# Substitutions in a minibinder against a Haloferax beta-propeller protein

The target is the HVO-0234-like beta-propeller domain-containing protein from Haloferax.

Target sequence: MADFDLSIDEKRVYADKTGKKTVYVAASVGVVGVDVSDNLVGGFRIDHRCDPRDVAGSPGEVAVATADDVLLVQGDDYHELGFGPTTTVGFHRNRVVAADETGRIARFDESGWTDIGEVGEVRALDGSLVAAEDGVYRISDEGLTHVGLDDAHDVSDPAGRLGAAEGTPLAATEFGLYTLGNGWMDAIDGRMTAVASMPDGRAHAVGPDGIVSREGEVWVSDPIPMDETVVALAHDARAVYAVTDVGTFCVRTTASDWRTQVLGLDAVGVAVR

Starting binder, 77 residues: GPIFSEEEERIIVEVTEILAGVSTALQNGIVIDELEEALDESEEALLALDPKNEDAEKLLLAAGQLRYTWYQKKKAQ

Structure prediction before any mutation:
Amino acid sequence: MADFDLSIDEKRVYADKTGKKTVYVAASVGVVGVDVSDNLVGGFRIDHRCDPRDVAGSPGEVAVATADDVLLVQGDDYHELGFGPTTTVGFHRNRVVAADETGRIARFDESGWTDIGEVGEVRALDGSLVAAEDGVYRISDEGLTHVGLDDAHDVSDPAGRLGAAEGTPLAATEFGLYTLGNGWMDAIDGRMTAVASMPDGRAHAVGPDGIVSREGEVWVSDPIPMDETVVALAHDARAVYAVTDVGTFCVRTTASDWRTQVLGLDAVGVAVR
Amino acid sequence: GPIFSEEEERIIVEVTEILAGVSTALQNGIVIDELEEALDESEEALLALDPKNEDAEKLLLAAGQLRYTWYQKKKAQ
């Protein structure tokens, strides 16, 4: 029988209709859940105490890299996956991938963790892509393959993350922001530290002067109204989310300006499911 | 919610007084490293309490807000 659980699908449909959701911030003392509706910020709370190092989202799920393990958030519950101390998490075809401080990368499924390979210093995981000290790697059935660039800080691979056919990869590196076409094409020169994108081509990135937004074939400044360092970005269908190192949560839609909420807890990541 | 033990109640009261003092100091333009130390010690004490202690959660969030204020005033110096 290949039928879905109808109640799960109904929950997703109703949540989308209201526009209300929880955005997850990896911050000091734990994961902070921030309730949002479009660009309106509601309440926030320390959803789970831990020492988070990274956070990533996929439909219906959030994964948290912590000093002790990977946590998988399903519904309201946090589940330890048994990876051990973790620095980086991501999703590849809706399965959690994680890396530790030695550069070991593994993927989680119903039989547990399966090793994929090792790189020097893993800085980000998204879809099939790995941002590492010596560039970008791709995850395949045969392991890891270096696919170019150098000194990568972040990657966005919405097609690989979602198991979808569309979504051009982006890589943020010490030397620029790159988009994948017939090879890596230079989009912005200079140190780029974070990137998030959707299959439909919407994208945001963080450079030396703050957030930039992709509008058609150009990138334009889209600064938050705070003089603070943005450390992470996340996208969903309706909004882009940002968090600063000192714990200001930021959200905007295409039709609105940035709205902010000071959480006050130092932060390292933001994710939405 | 969960009921405090006498020790948890003592810690909640003590941290509340410390954070009030930090708030007052910041309002008076006193921006010194000892305030950050007090926030660190308060956070450590609160994290040792039961995770279901709602007063501890509120104080952790309040301490975060005060740390943000301290940081902003420190940066402006």

All structures and binding changes here come from a computer model's assessment of predicted interfaces, and none was measured.

## Round 1: Y68F

Y68, on the binder's third helix, hydrogen-bonded to the target's E228 and packed against E228, V246 and V262. Computed against the parent (at this point the starting design), Y68F was strongly negative for binding.

The variant had no reliable docked pose and was dropped. Phenylalanine keeps the ring and lacks only the hydroxyl, which suggests that the hydrogen bond to E228 mattered a great deal.

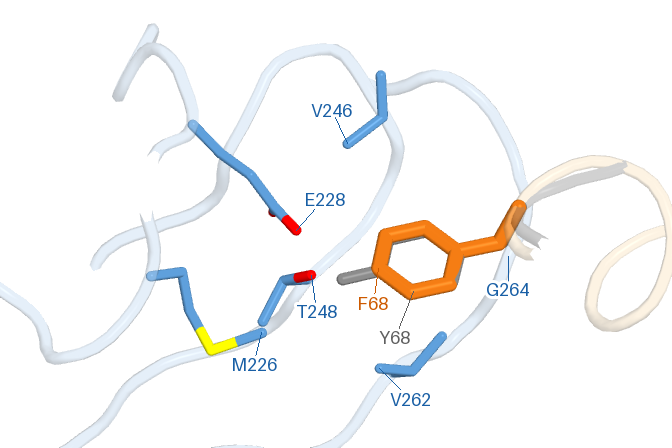
Y68F laid onto the parent's pose near target E228, V246 and V262, with the old side chain gray, the new one orange and target residues blue. Dashes in these pictures mark polar contacts in a single prediction; the description keeps to bonds found in a majority of the models.

## Round 2: D50I

D50 sat in the binder's loop between helices 2 and 3, just brushing the target's R49. The D50I variant was predicted to bind much worse than the parent.

It could not be placed on the target with confidence and was discarded. So faint a contact hardly explains the loss. Aspartate often stabilizes turns by bonding to nearby backbone, which isoleucine cannot do, so the loop's shape may have suffered.

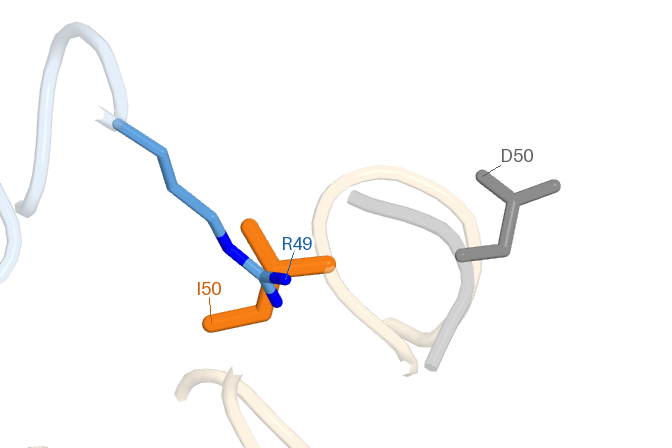
D50I superimposed on the parent's pose, beside target R49.

## Round 3: Y68A

This substitution cut the binder's Y68, which lay against target E228, V246 and V262, down to a methyl group. In modelled binding, Y68A made the binder far inferior to the parent.

No dependable pose emerged, and the tyrosine stayed. Alanine gives up both the hydroxyl that reached E228 and the ring that covered the valines, so it presumably left that patch unfilled.

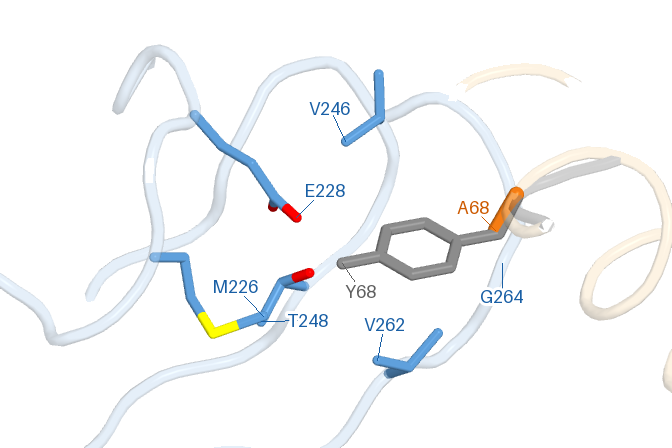
Y68A overlaid on the parent's pose, with target E228, V246 and V262 among the surrounding residues.

## Round 4: D50V

Valine replaced the binder's loop aspartate, whose only contact was a marginal one with target R49. By prediction, D50V left the binder holding the target much less tightly.

As with isoleucine, the model settled on no convincing complex, and D50 was retained. Both replacements are hydrophobic and beta-branched, and both remove a negative charge near an arginine. Either loop geometry or electrostatics could be responsible.

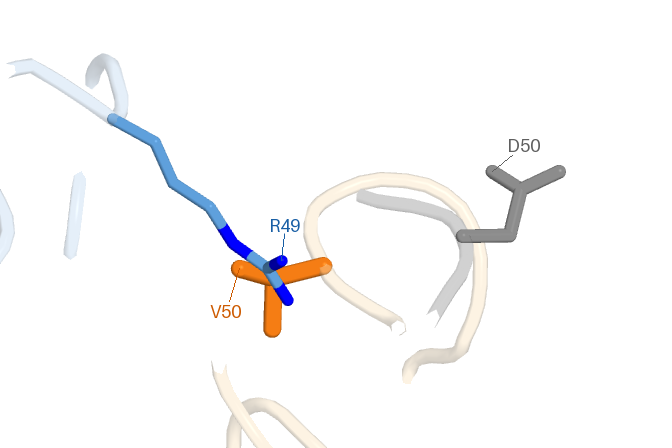
D50V laid onto the parent's pose, next to target R49.

## Round 5: E36K

E36, on the binder's second helix, had no consistent contact with the target. With E36K, the binder appeared in the model to bind more tightly, and this variant became the parent.

K36 made no lasting contact either. Elsewhere, binder L47 lost its backbone hydrogen bond to target R49, and binder P51 stopped packing on that arginine, so the contacts don't explain the gain. Both proteins are rich in acidic residues, and the charge reversal may have eased repulsion between them or within the binder.

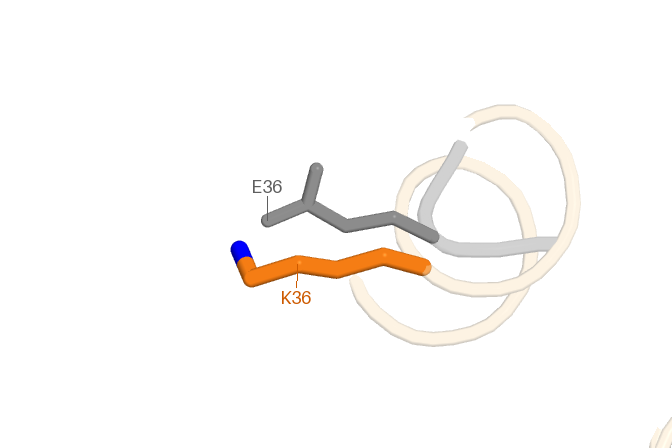
E36K on the binder, with no target residue close enough to be drawn.

## Round 6: G64A

G64, in the binder's third helix, only grazed the target's loop residues L263, G264 and L265. Computed against the parent, G64A was positive for binding and was carried forward along with K36.

The new methyl group packed on target G264 and L265, and binder P51 regained its packing on target R49. A glycine on the target leaves room for a close approach, and alanine probably filled that small gap. It also favors a helix more than glycine does, which may have helped.

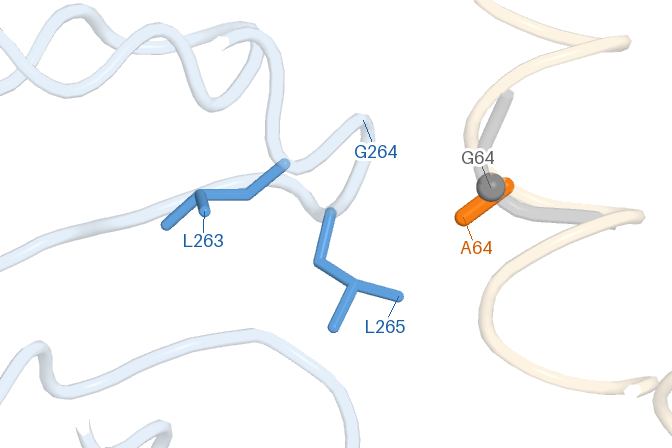
G64A facing target L263, G264 and L265.

## Round 7: P51W

The binder's loop residue P51 rested against target R49. The P51W variant was expected to bind far worse than the parent, and it was set aside.

Despite its size, tryptophan made only glancing contact with the arginine. Binder L49 gained a backbone hydrogen bond to target R49, but binder L47 lost its packing there. The likely lesson is that proline's compact, rigid ring positioned this loop in a way that a large aromatic could not.

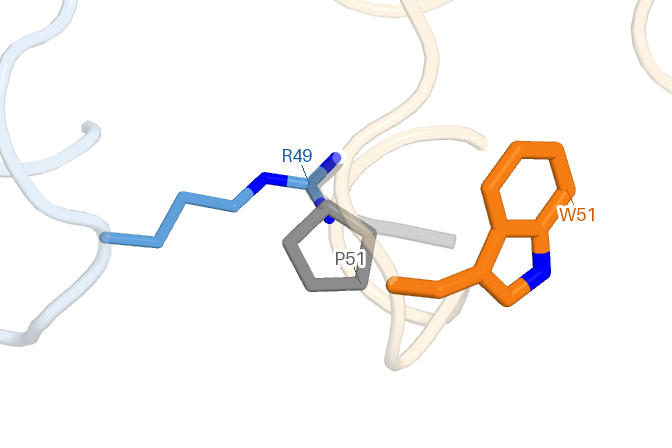
P51W beside target R49.

## Round 8: Y68K

Lysine took the place of binder Y68, the hydrogen-bond partner of target E228 and the cover for V246 and V262. For predicted binding, Y68K made the binder markedly inferior to the parent.

No trustworthy pose was found, and it was not kept. Lysine could in principle pair with E228, but its flexible, charged side chain is a poor match for two valines. Taken with phenylalanine and alanine, this suggested that the site needed ring and hydroxyl together.

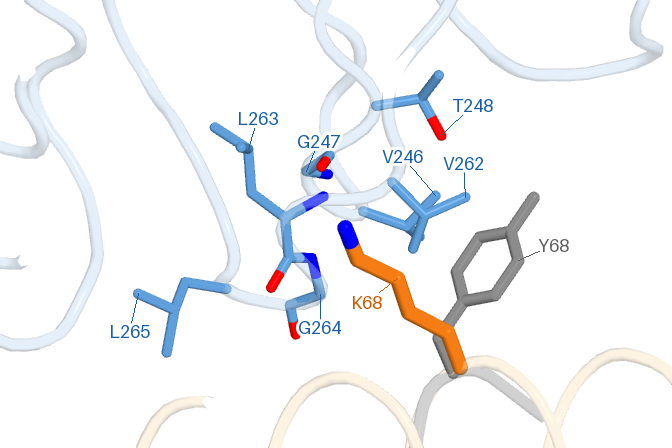
Y68K superimposed on the parent's pose, near target V246, T248, V262 and G264.

## Round 9: A56P

A56, early in the binder's third helix, made slight contact with target R49. According to the model, A56P left the binder gripping the target far less tightly, so the parent stood.

P56 had no stable target contact. Binder E43 gained a hydrogen bond to target S28, and binder L49 a backbone one to target R49, but these evidently did not compensate. Proline lacks an amide hydrogen and restricts the backbone, so it may have distorted the start of the main binding helix.

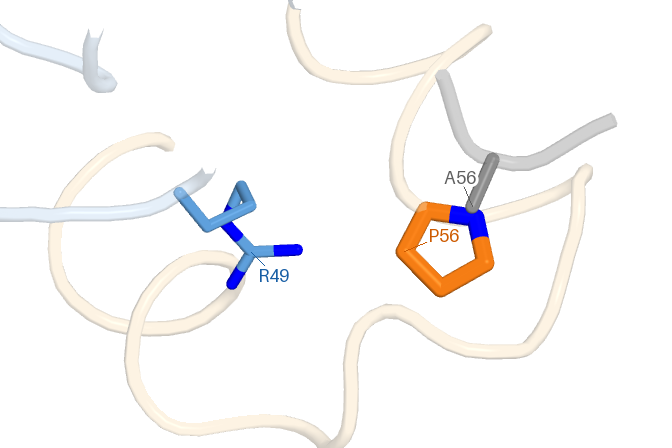
A56P near target R49.

## Round 10: L47E

L47, toward the end of the binder's second helix, packed on target V29 and R49. With L47E, the binder appeared to bind much less tightly in the prediction, and the leucine was retained.

E47 still touched V29 and made a backbone hydrogen bond to R49, but it neither packed on the arginine nor formed a salt bridge with it. Binder E57 also lost its hydrogen bond to the backbone of target I46. A carboxylate against a valine probably paid a cost for shedding water that leucine avoided.

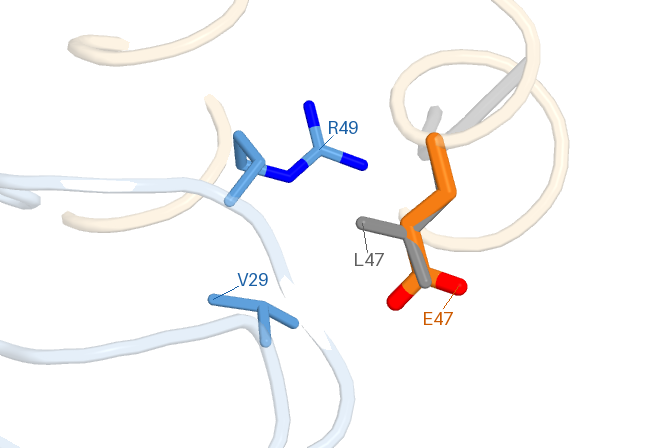
L47E with target V29 and R49.

## Round 11: E57Y

E57, on the binder's third helix, packed on target I46 and hydrogen-bonded to its backbone. Computed against the parent, E57Y was heavily negative for binding.

The model gave no credible pose, and the substitution was dropped. Tyrosine can hydrogen-bond too, but its bulky ring may not have fitted so close to the target's strand.

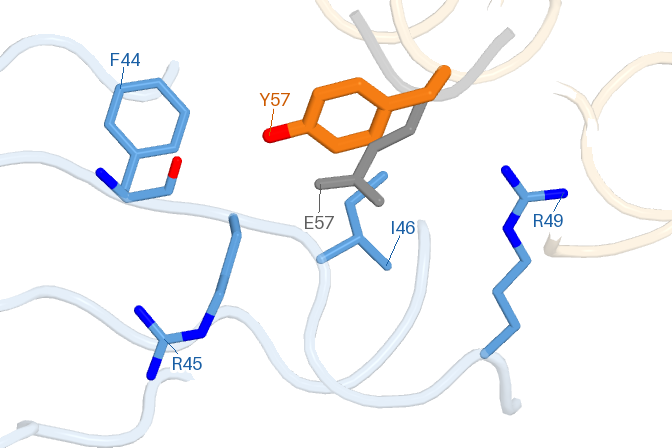
E57Y overlaid on the parent's pose, alongside target F44, R45, I46 and R49.

## Round 12: L46E

The binder's L46, in helix 2, was only just in contact with target R49. The L46E variant bound far worse by prediction and went no further.

E46 made a backbone hydrogen bond to R49, and the contacts around it shifted. Binder P51, L60 and Y68 gained packing on target I46, R49 and G264 respectively, while binder L47 came away from both V29 and R49. The leucine may have supported the binder's own core, so that a charge there disturbed how the helices sat.

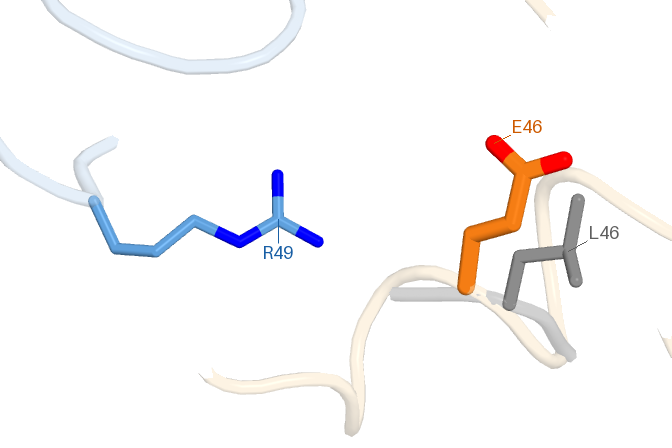
L46E next to target R49.

## Round 13: E43K

In the parent, E43 on the binder's second helix lightly touched target V29. In terms of expected binding, E43K put the binder on par with the parent, and it was not adopted.

K43 packed on V29, and binder R67 gained a salt bridge with target D266, with no clear net benefit. Position 43 probably lay at the rim of the interface, where a long side chain of either charge could keep its tip in water.

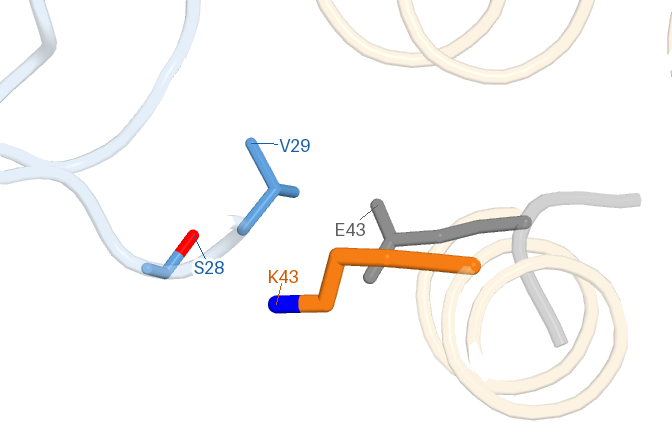
K43 replacing E43 near target S28 and V29.

## Round 14: L61I

L61, in the binder's third helix, packed on target F44 and I46. L61I left the binder with about the same predicted hold on the target, and the parent kept its leucine.

Isoleucine contacted those same residues. This hydrophobic patch seemed to accept a nonpolar side chain of that size with either branching pattern.

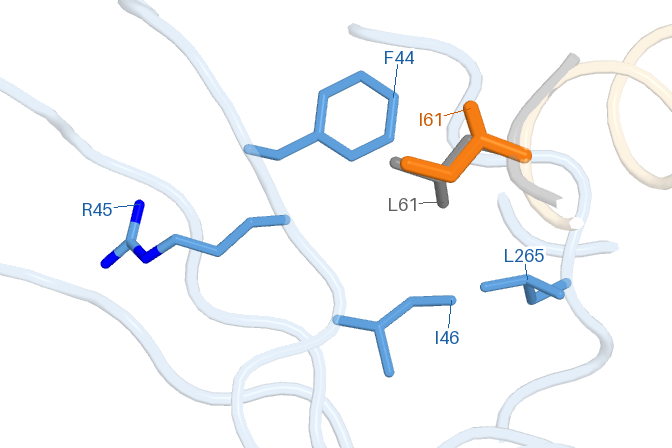
L61I facing target F44, R45, I46 and L265.

## Round 15: A64N

The binder's A64, introduced in round 6, fitted against target G264 and L265. With A64N, the binder appeared in the computation to bind far less tightly.

There was no well-defined pose, and alanine stayed. Glycine had been tolerated and alanine preferred, so the space was probably just large enough for a methyl group. Asparagine would both crowd it and bury a polar amide.

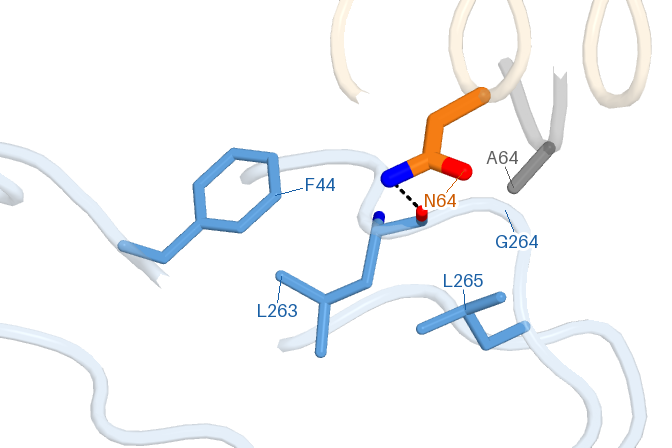
A64N laid onto the parent's pose, near target F44, L263, G264 and L265.

## Round 16: E57N

Asparagine replaced binder E57, which lay against target I46 and hydrogen-bonded to its backbone. Computed against the parent, E57N was strongly positive for binding, and the variant became the new parent.

N57 gave up that backbone bond but still packed on I46, and it now both packed on and hydrogen-bonded to target R49. Binder L47 traded its packing on R49 for a backbone hydrogen bond to it, while binder L60 gained packing on R49 and binder L61 on target R45. A short, neutral amide probably let the helix settle closer to the strand, which would also fit the poor result with bulky tyrosine.

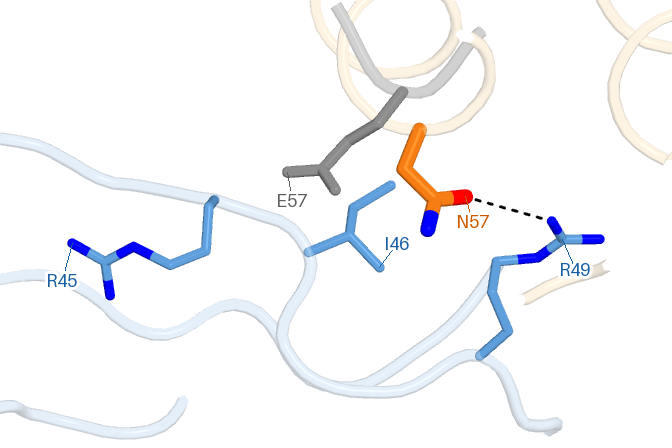
E57N with target R45, I46 and R49.

## Round 17: I32T

I32, in the loop before the binder's second helix, had no persistent contact with the target. The I32T variant was predicted to bind about as well as the parent and was not taken forward.

Threonine stayed out of the interface too. It keeps isoleucine's beta-branching, and its added polarity presumably mattered little away from the target.

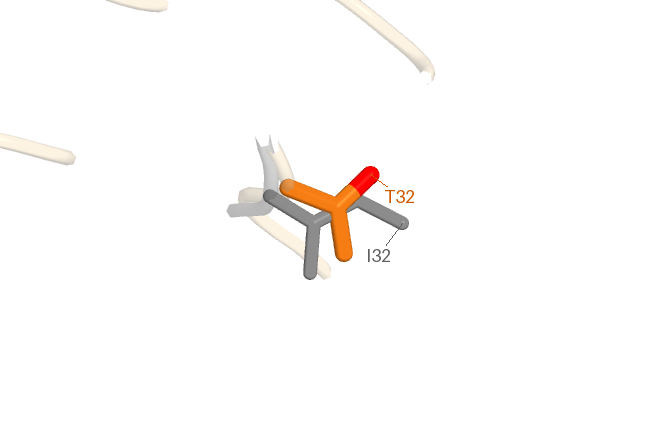
I32T on the binder, with no target residue near enough to show.

## The resulting design and what the target wants

The best design overall carried E36K, G64A and E57N. It was predicted to bind far better than the starting binder, with a confidently modelled interface.

Final binder: GPIFSEEEERIIVEVTEILAGVSTALQNGIVIDELKEALDESEEALLALDPKNEDANKLLLAAAQLRYTWYQKKKAQ

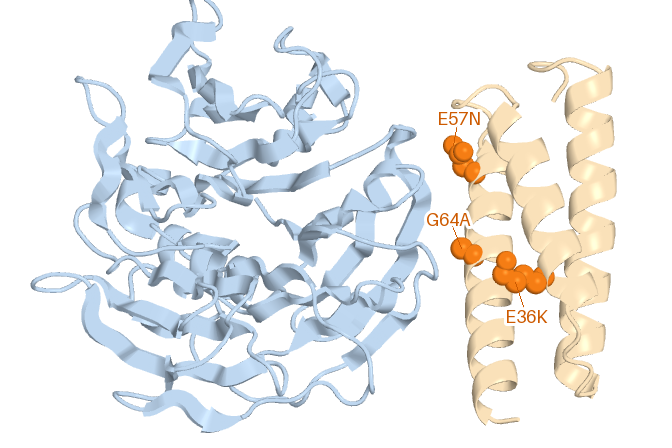
The whole final complex, with the target pale blue, the binder pale orange and the side chains that differ from the start shown as orange spheres.

The predictions favored an interface carried mainly by the binder's third helix. Position 68 needed tyrosine, with a ring for target V246 and V262 and a hydroxyl for E228. Position 64 did best with alanine against target G264 and L265, and position 57 with a short polar amide between target I46 and R49. Position 61 accepted leucine or isoleucine against target F44 and I46. Binder L60 packed on target I46 and R49, and binder Q65 hydrogen-bonded to the backbone of target V262, though neither was varied.

Around target V29 and R49, the predictions favored keeping the binder's L46, L47, D50, P51 and A56, even though several hardly touched the target. Lysine was preferred to glutamate at binder position 36, outside the interface, while positions 32 and 43 tolerated the substitutions tried.

On the binder, the model argued against replacing Y68, adding bulk at 51, 57 or 64, putting glutamate at 46 or 47, using branched hydrophobic residues at 50, and placing proline at 56.